# Mutating an antibody against a GRAM domain-containing protein

Target, a GRAM domain-containing protein from Paenibacillaceae: MELSPSEYVVKERIPANLFRSVEAVGGRLTITNERLLFTPHMINIQTESVEINMADIVGVEKRNTMGLVPNGIKITNRYGSEFKFVVYKRAQLIELINQYRVYGMSPDSNRIY

Starting antibody Fv, numbered sequentially along each chain: VH: QVQLVQSGAEVKKPGASVKVSCKAFGYTFTDNVIHWVRQAPGQGLEWVGWINGNKGNTRYAQKFQGRVTMTRDTSISTAYMELSRLRSDDTAVYYCARDTGIYPYRFDSWGQGTMVTVSS VL: DIQMTQSPSSVSASVGDRVTIACQASQYISKRLNWYQQRPGKAPQLLIYAASKLHSGVPSRFSGSGSGTDFTLTINSLQPEDFATYYCQQDKGEDATFGGGTKLEIK

A model of the two together, with the target as the first chain:
């Protein structure tokens, strides 16, 4: 993973399953101050890495698997595209994602502390 | 291998409509966004809008609002752009381009282009 | 809308030369700037994203720099296949906008 000069890792090697379409893909999720990176365990045409820029996230919410199992989050980008992750300790992850996506939503697109 | 194949060239009279198709291969169509970008002869690139392959929602550049309609058919992995009330300055090559939906507006694959000529 | 201004509109250069193309945004866009190459008769191809990151398969003689409003594309050791038009494009706004293009002619 190549980091930009202003980019740093916040949390890495988070076990996750990504449900994007009809397939579930197992892998690892990394959170930086600038993006989410999902790296599948096996990369091919149908299981490419997924990068989600913090500035493009418009919503992060809890999503229960089959309405019952409290292990999922749903990330919505500015296209309305939905990225559904099954993760451990999802409330903590939601808090981190919300923290860093707010920094990217500045009208100047600068990070403001 | 990602590939976008567009419909053939069109010749239209002013006031008519044109509908261009863009068939996607080599990726899950519903995971991605299709953009439309046009280029008038000898001119630069002009963004027209996008359609989300999954949800079918759209956004159009202000210049085209009210004249363009973008649709898709997920069963055949195809996006469409229809431009109405054509005028001579709509003469251009119309490209479709893929956006993975992850980095919005990064166009990593392009169709071959469809020439639309509007002449009386 | 965020307007993108490219300069020069055209440049003539020889094989082996170093060429620099400028792109200026009408407002602050951080590093949200992409570069495309369009060869005659062909569709555009992504060269650089996030101002400075090379797209997969792009030769290392291409480089991008800049942040904020001022950006450059540099081609070191120009090759015959680099004869093309180059476009910058911002991706910060709700609408994408392109620069007017820079036509690179090989002497």
């Amino acid at each position: 993973m190549e980091l930009s000069p202003s980019e740093y890792v916040v949390k890495e090697r988070i076990p996750a399953n990504l449900f994007r379409s009809v397939e579930a893909v197992g892998g690892r999720l990394t959170i930086t101050n600038e993006r989410l990176l999902f790296t599948p365990h096996m990369i091919n045409i149908q299981t490419e890495s997924v990068e989600i820029n913090m500035a493009d996230i418009v919503g992060v919410e809890k999503r229960n698997t089959m309405g019952l199992v409290p292990n999922g989050i749903k990330i919505t980008n500015r296209y309305g595209s939905e990225f559904k992750f099954v993760v451990y300790k999802r409330a903590q992850l939601i808090e981190l994602i919300n923290q860093y996506r707010v920094y990217g939503m500045s009208p100047d697109s600068n990070r403001i502390y | 291998q990602v590939q976008l194949v567009q419909s053939g060239a069109e010749v239209k009279k002013p006031g008519a409509s044109v509908k261009v198709s863009c068939k996607a291969f080599g990726y899950t169509f519903t995971d991605n966004v299709i953009h439309w970008v046009r280029q008038a002869p000898g001119q630069g690139l002009e963004w027209v809008g996008w359609i989300n392959g999954n949800k079918g929602n759209t956004r159009y550049a202000q210049k085209f609002q009210g004249r363009v309609t973008m649709t898709r058919d997920t069963s055949i992995s195809t996006a469409y752009m229809e431009l109405s009330r054509l005028r001579s300055d709509d003469t251009a090559v119309y490209y479709c381009a893929r956006d993975t939906g992850i980095y919005p507006y990064r166009f990593d694959s392009w169709g071959q282009g469809t020439m639309v000529t509007v002449s009386s | 809308d965020i307007q993108m201004t490219q300069s020069p509109s055209s440049v003539s250069a020889s094989v082996g030369d170093r060429v620099t193309i400028a792109c200026q945004a009408s407002q602050y866009i951080s590093k949200r700037l992409n570069w495309y190459q369009q060869r005659p008769g062909k569709a555009p191809q992504l060269l650089i994203y996030a101002a400075s990151k090379l797209h997969s398969g792009v030769p290392s003689r291409f480089s991008g720099s800049g942040s904020g409003t001022d950006f450059t594309l540099t081609i070191n050791s120009l090759q015959p296949e680099d004869f093309a038009t180059y476009y910058c494009q911002q991706d910060k706004g709700e609408d994408a906008t392109f620069g007017g293009g820079t036509k690179l002619e090989i002497k």

Every structure and binding outcome here is computed, not measured.

## Trial 1

Heavy-chain D31 forms a salt bridge with target R20, and heavy-chain D99 hydrogen-bonds to target Y79. Is D31→L with D99→T worth pursuing?

Result: No, predicted binding is far worse, and the starting design stays. The antibody cannot be placed reliably. Losing either acidic group could be responsible.

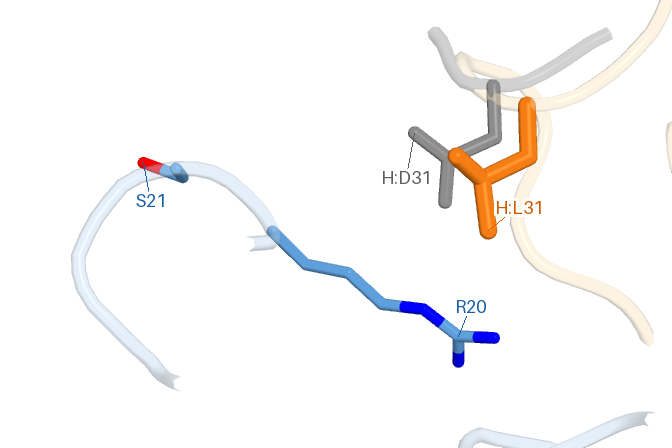
Heavy-chain D31→L, old side chain gray and new orange, with target R20 and S21 in blue. Each close-up shows one of several predicted models, with close polar atoms joined by dashes; some don't hold up in repeat predictions, and the text doesn't count them.

## Trial 2

Heavy-chain Y103 hydrogen-bonds to target E51 and rests against E51 and N53. Does Y103→Q hold the target more firmly?

Result: No, about as firmly in the prediction, so it is not kept. Glutamine bonds to the target E51 backbone, perhaps offsetting the lost packing.

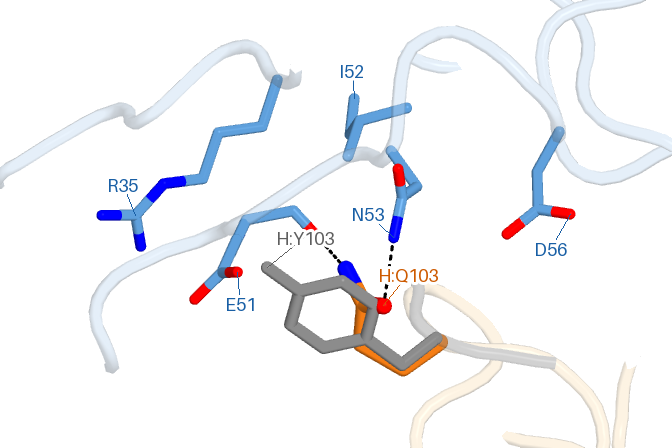
Heavy-chain Y103→Q with target E51 and N53.

## Trial 3

Heavy-chain T30 grazes target S21, and the light-chain G93 backbone hydrogen-bonds to target R78. Is binding preserved, improved or reduced following T30→I and G93→D?

Result: Predicted binding improves, and both mutations carry forward. Each new residue only brushes its predecessor's partner, so the contacts leave the gain unexplained.

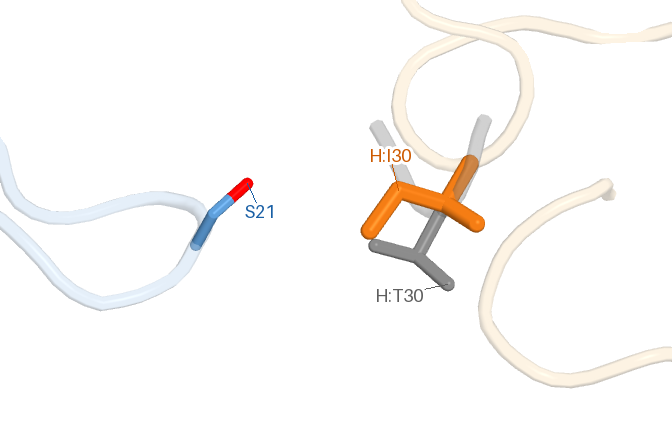
Heavy-chain T30→I with target S21.

## Trial 4

Heavy-chain N52 hydrogen-bonds to target S81 and the target Y79 backbone. Which direction does binding move with N52→E?

Result: Sharply downward in the prediction, so N52 stays. No dependable binding arrangement emerges. A longer, charged side chain with no hydrogen-bond donor probably fits poorly here.

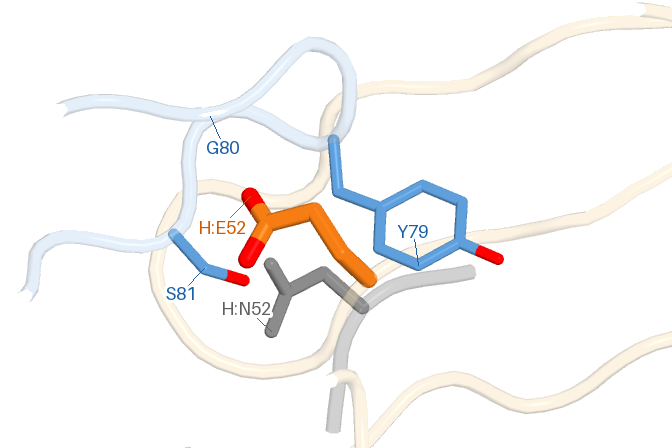
Heavy-chain N52→E with target Y79, G80 and S81.

## Trial 5

Light-chain R32 forms a salt bridge with target D56 but lies near the positively charged target R78. What verdict would you give R32→P?

Result: Favourable; predicted binding rises greatly, making this the best design so far. Proline makes no lasting contact, but the antibody shifts. Heavy-chain Y105 gains packing and a hydrogen bond with target D56, and heavy-chain Y103 pairs backbones with target E51. Heavy-chain H35, N52 and K55 each lose a hydrogen bond. Relieving repulsion and reseating the loops may outweigh the losses.

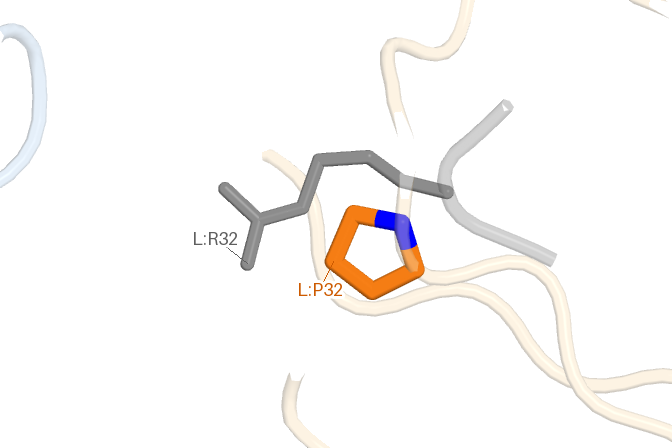
Light-chain R32→P, with the old binder laid onto the new pose.

## Trial 6

Light-chain E94 rests against target R78. Is E94→Y worth pursuing?

Result: Not for binding, which is predicted to be about unchanged, so E94 stays. Tyrosine lies against the same arginine, suggesting that the negative charge is dispensable.

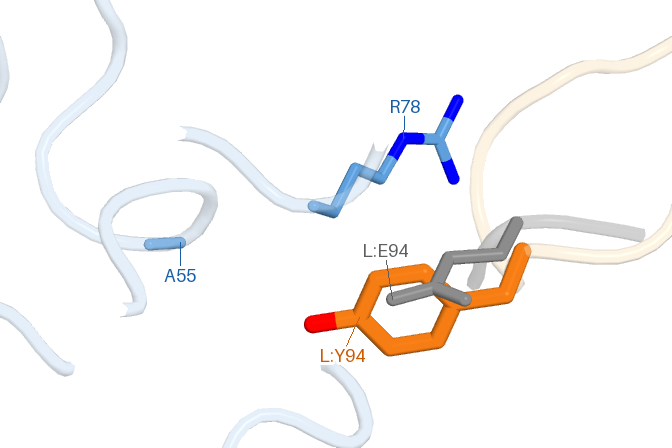
Light-chain E94→Y with target A55 and R78.

## Trial 7

Light-chain D91 holds target R78 through a salt bridge and a backbone hydrogen bond, and also bonds to target Y79. Does D91→S leave the target bound more firmly?

Result: No, far less firmly as modelled, and it is dropped. Serine keeps only the backbone bond. Some contacts return elsewhere, but heavy-chain Y103 and Y105 lose their recently gained hydrogen bonds, and heavy-chain I102 leaves target F83. Serine may be too small to support that arrangement.

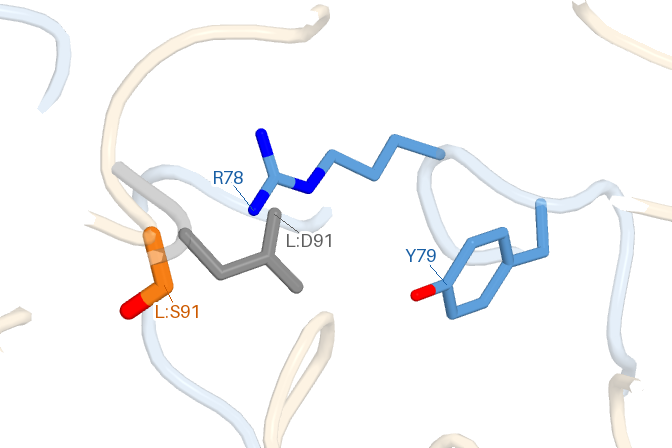
Light-chain D91→S with target R78 and Y79.

## Trial 8

Heavy-chain K55 forms a salt bridge with target E82, while light-chain E94 lies against target R78. Do K55→Y and E94→D together preserve, improve or reduce binding?

Result: Computed binding is reduced, and neither is kept. Tyrosine packs against target E82 and hydrogen-bonds to it, while aspartate forms a salt bridge with target R78. The new charge pair may not repay the lost one.

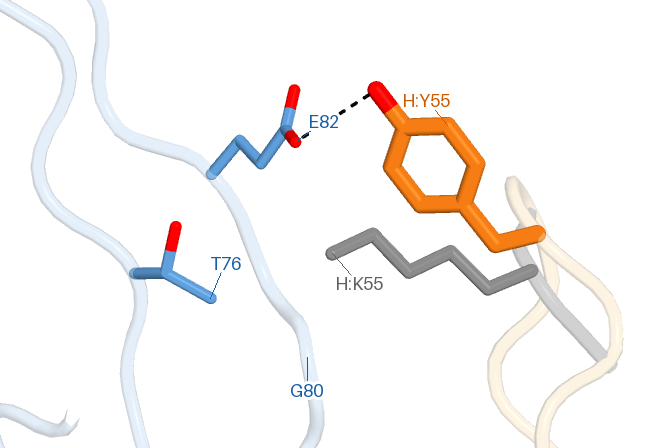
Heavy-chain K55→Y with target T76, G80 and E82.

## Trial 9

Again, heavy-chain K55 pairs with target E82 and light-chain E94 touches target R78. Which way does binding move with K55→Y and E94→H?

Result: Downward in the prediction, so both are dropped. Tyrosine behaves as before, and histidine finds no stable contact. Losing the lysine salt bridge is a plausible cause in both trials, although K55→Y is never tested alone.

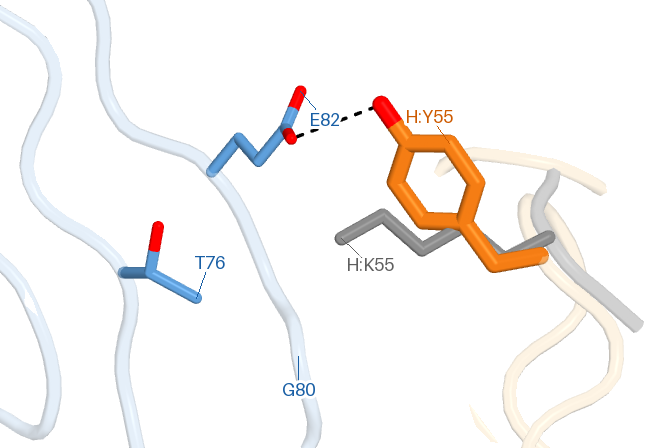
Heavy-chain K55→Y beside target T76, G80 and E82.

## Trial 10

Light-chain D91 bonds to target R78 and Y79, while light-chain A96 has no consistent target contact. What is your verdict on D91→T with A96→S?

Result: Favourable; predicted binding goes up, and both join the best design so far. Threonine keeps only the backbone bond to target R78, serine makes no lasting contact, and heavy-chain K55 gains packing against target G80. The acid is apparently not essential. Threonine's extra methyl group might support the loops, but the two mutations' effects cannot be separated.

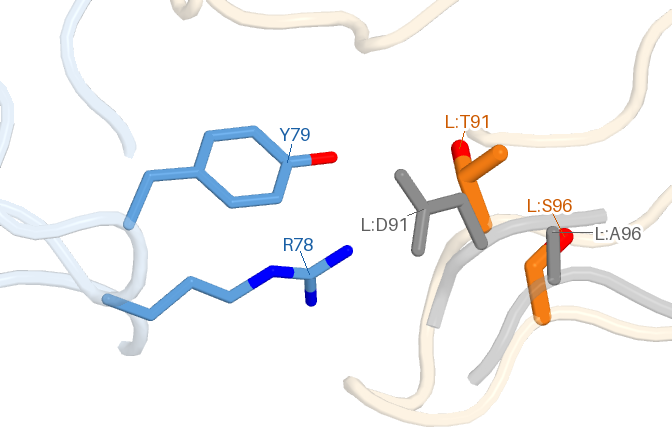
Light-chain D91→T and A96→S with target R78 and Y79.

## Trial 11

Heavy-chain N52 hydrogen-bonds to the target Y79 backbone, and the light-chain T91 backbone bonds to target R78. Is N52→I with T91→W worth pursuing?

Result: No, it is predicted to bind far worse and is discarded. The antibody docks differently, with isoleucine against target Y103 and M105, and tryptophan against target N98 and V102. The lost polar group, the added bulk or both may disfavour the original site.

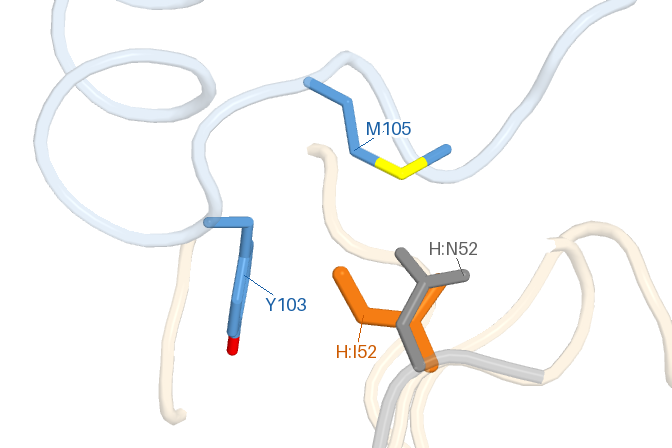
Heavy-chain N52→I with target Y103 and M105, the old binder laid onto the new pose.

## Trial 12

Heavy-chain W50 lies against target Y79, and the light-chain D93 backbone now bonds to target R78. Do W50→I and D93→E give a firmer hold?

Result: No, the modelled hold is weaker, and neither is kept. Both contacts persist, but heavy-chain K55 and D99 lose packing, while heavy-chain N52 gains a bond to the target G80 backbone. Isoleucine may enclose target Y79 less well than the broad tryptophan ring, though either mutation could contribute.

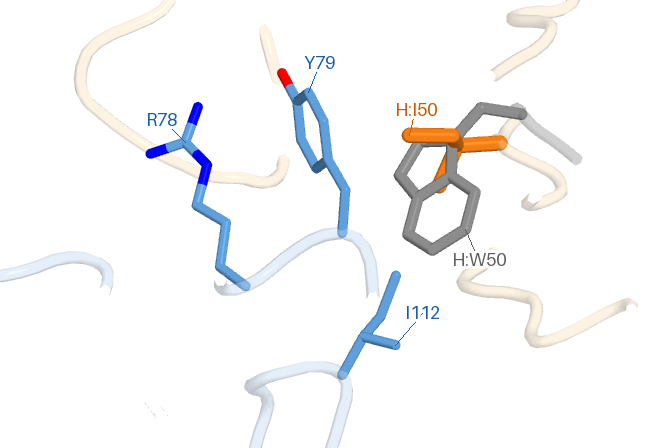
Heavy-chain W50→I with target R78, Y79 and I112.

## Trial 13

Light-chain D93 bonds to target R78 through its backbone, and light-chain E94 packs against that arginine. Is binding preserved, improved or reduced following D93→F and E94→A?

Result: Predicted binding is roughly preserved, and the best design so far stands. Both contacts survive, and both new residues also reach target D108. A backbone bond needs no particular side chain, which may help explain the tolerance.

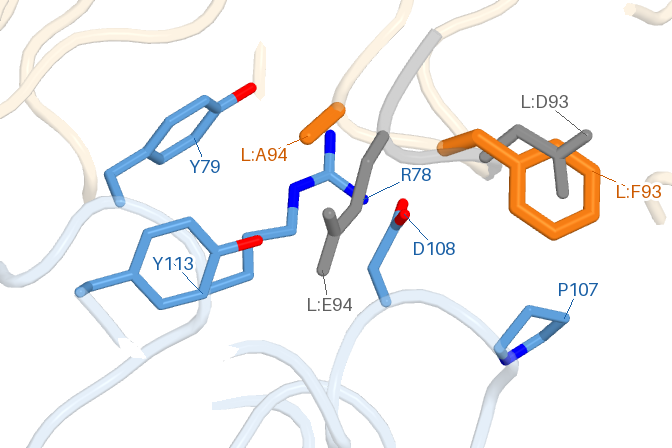
Light-chain D93→F and E94→A with target R78 and D108.

## Trial 14

Heavy-chain T100 skims target R20, and heavy-chain I102 sits against target V50 and F83. Where does binding go with T100→G and I102→V?

Result: Downward, as computed, so neither carries forward. Glycine still skims target R20, and valine keeps both partners while adding target E51. These contacts do not explain the decline; a looser loop or smaller hydrophobic surface might.

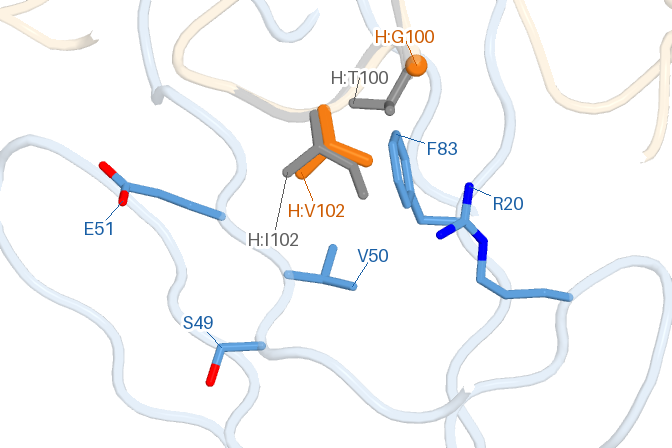
Heavy-chain T100→G and I102→V with target R20, V50 and F83.

## Trial 15

Heavy-chain Y105 hydrogen-bonds to target D56 and packs against D56, R78 and Y79. The light-chain T91 backbone bonds to target R78. How would you judge Y105→N with T91→V?

Result: Unfavourable; predicted binding falls steeply, and both are dropped. Asparagine touches only target Y79, valine has no lasting contact, and heavy-chain H35 and D99 lose their hold on target Y79. Removing the large ring may open that pocket, though valine could share the blame.

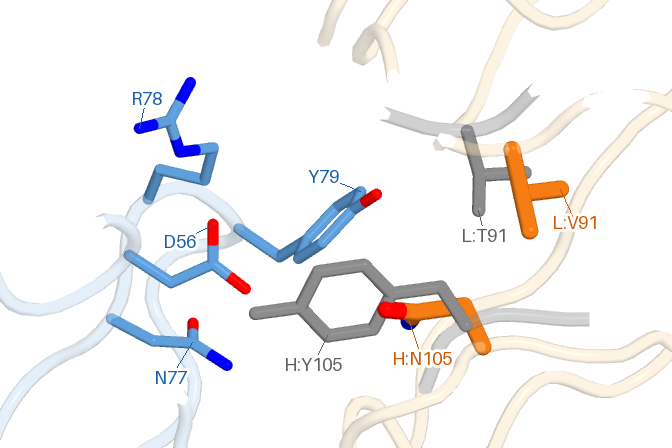
Heavy-chain Y105→N and light-chain T91→V with target D56, R78 and Y79.

## The overall best design

The best design carries heavy-chain T30→I and light-chain R32→P, D91→T, G93→D and A96→S. It is predicted to bind far better than the start.

Its sequence: VH: QVQLVQSGAEVKKPGASVKVSCKAFGYTFIDNVIHWVRQAPGQGLEWVGWINGNKGNTRYAQKFQGRVTMTRDTSISTAYMELSRLRSDDTAVYYCARDTGIYPYRFDSWGQGTMVTVSS VL: DIQMTQSPSSVSASVGDRVTIACQASQYISKPLNWYQQRPGKAPQLLIYAASKLHSGVPSRFSGSGSGTDFTLTINSLQPEDFATYYCQQTKDEDSTFGGGTKLEIK

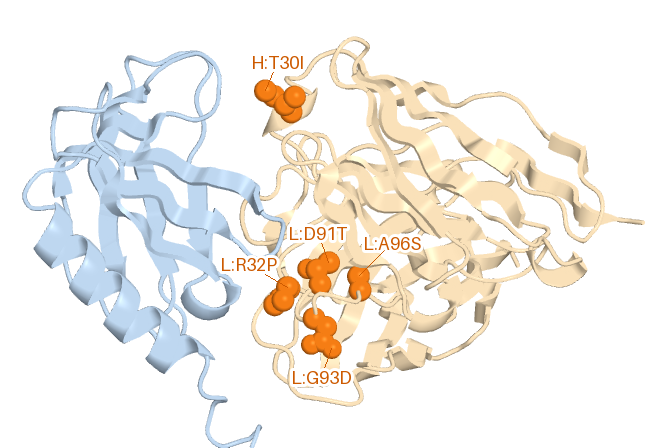
The final complex, target pale blue and binder pale orange, with side chains that differ from the start as orange spheres.

## What this target wants

The predictions favour enclosing target Y79 with heavy-chain V33, H35, W50 and Y105, while heavy-chain D99 bonds to its side chain and heavy-chain N52 and N57 to its backbone. Around this core, they favour an acid at heavy-chain 31 near target R20, lysine at heavy-chain 55 for target E82, isoleucine at heavy-chain 102 for target V50 and F83, and tyrosine at heavy-chain 105 for target D56. Most of these preferences are inferred from paired mutations.

Light-chain 91 to 93 hold target R78 through their backbones. Light-chain 93 and 94 accept varied side chains, whereas 91 is selective, faring best as threonine alongside light-chain S96. At light-chain 32, the predictions strongly favour proline over arginine, possibly because it removes a positive charge near target R78.

They argue against glutamate at heavy-chain 52, serine alone at light-chain 91 and, less certainly, smaller replacements for the aromatic rings around target Y79.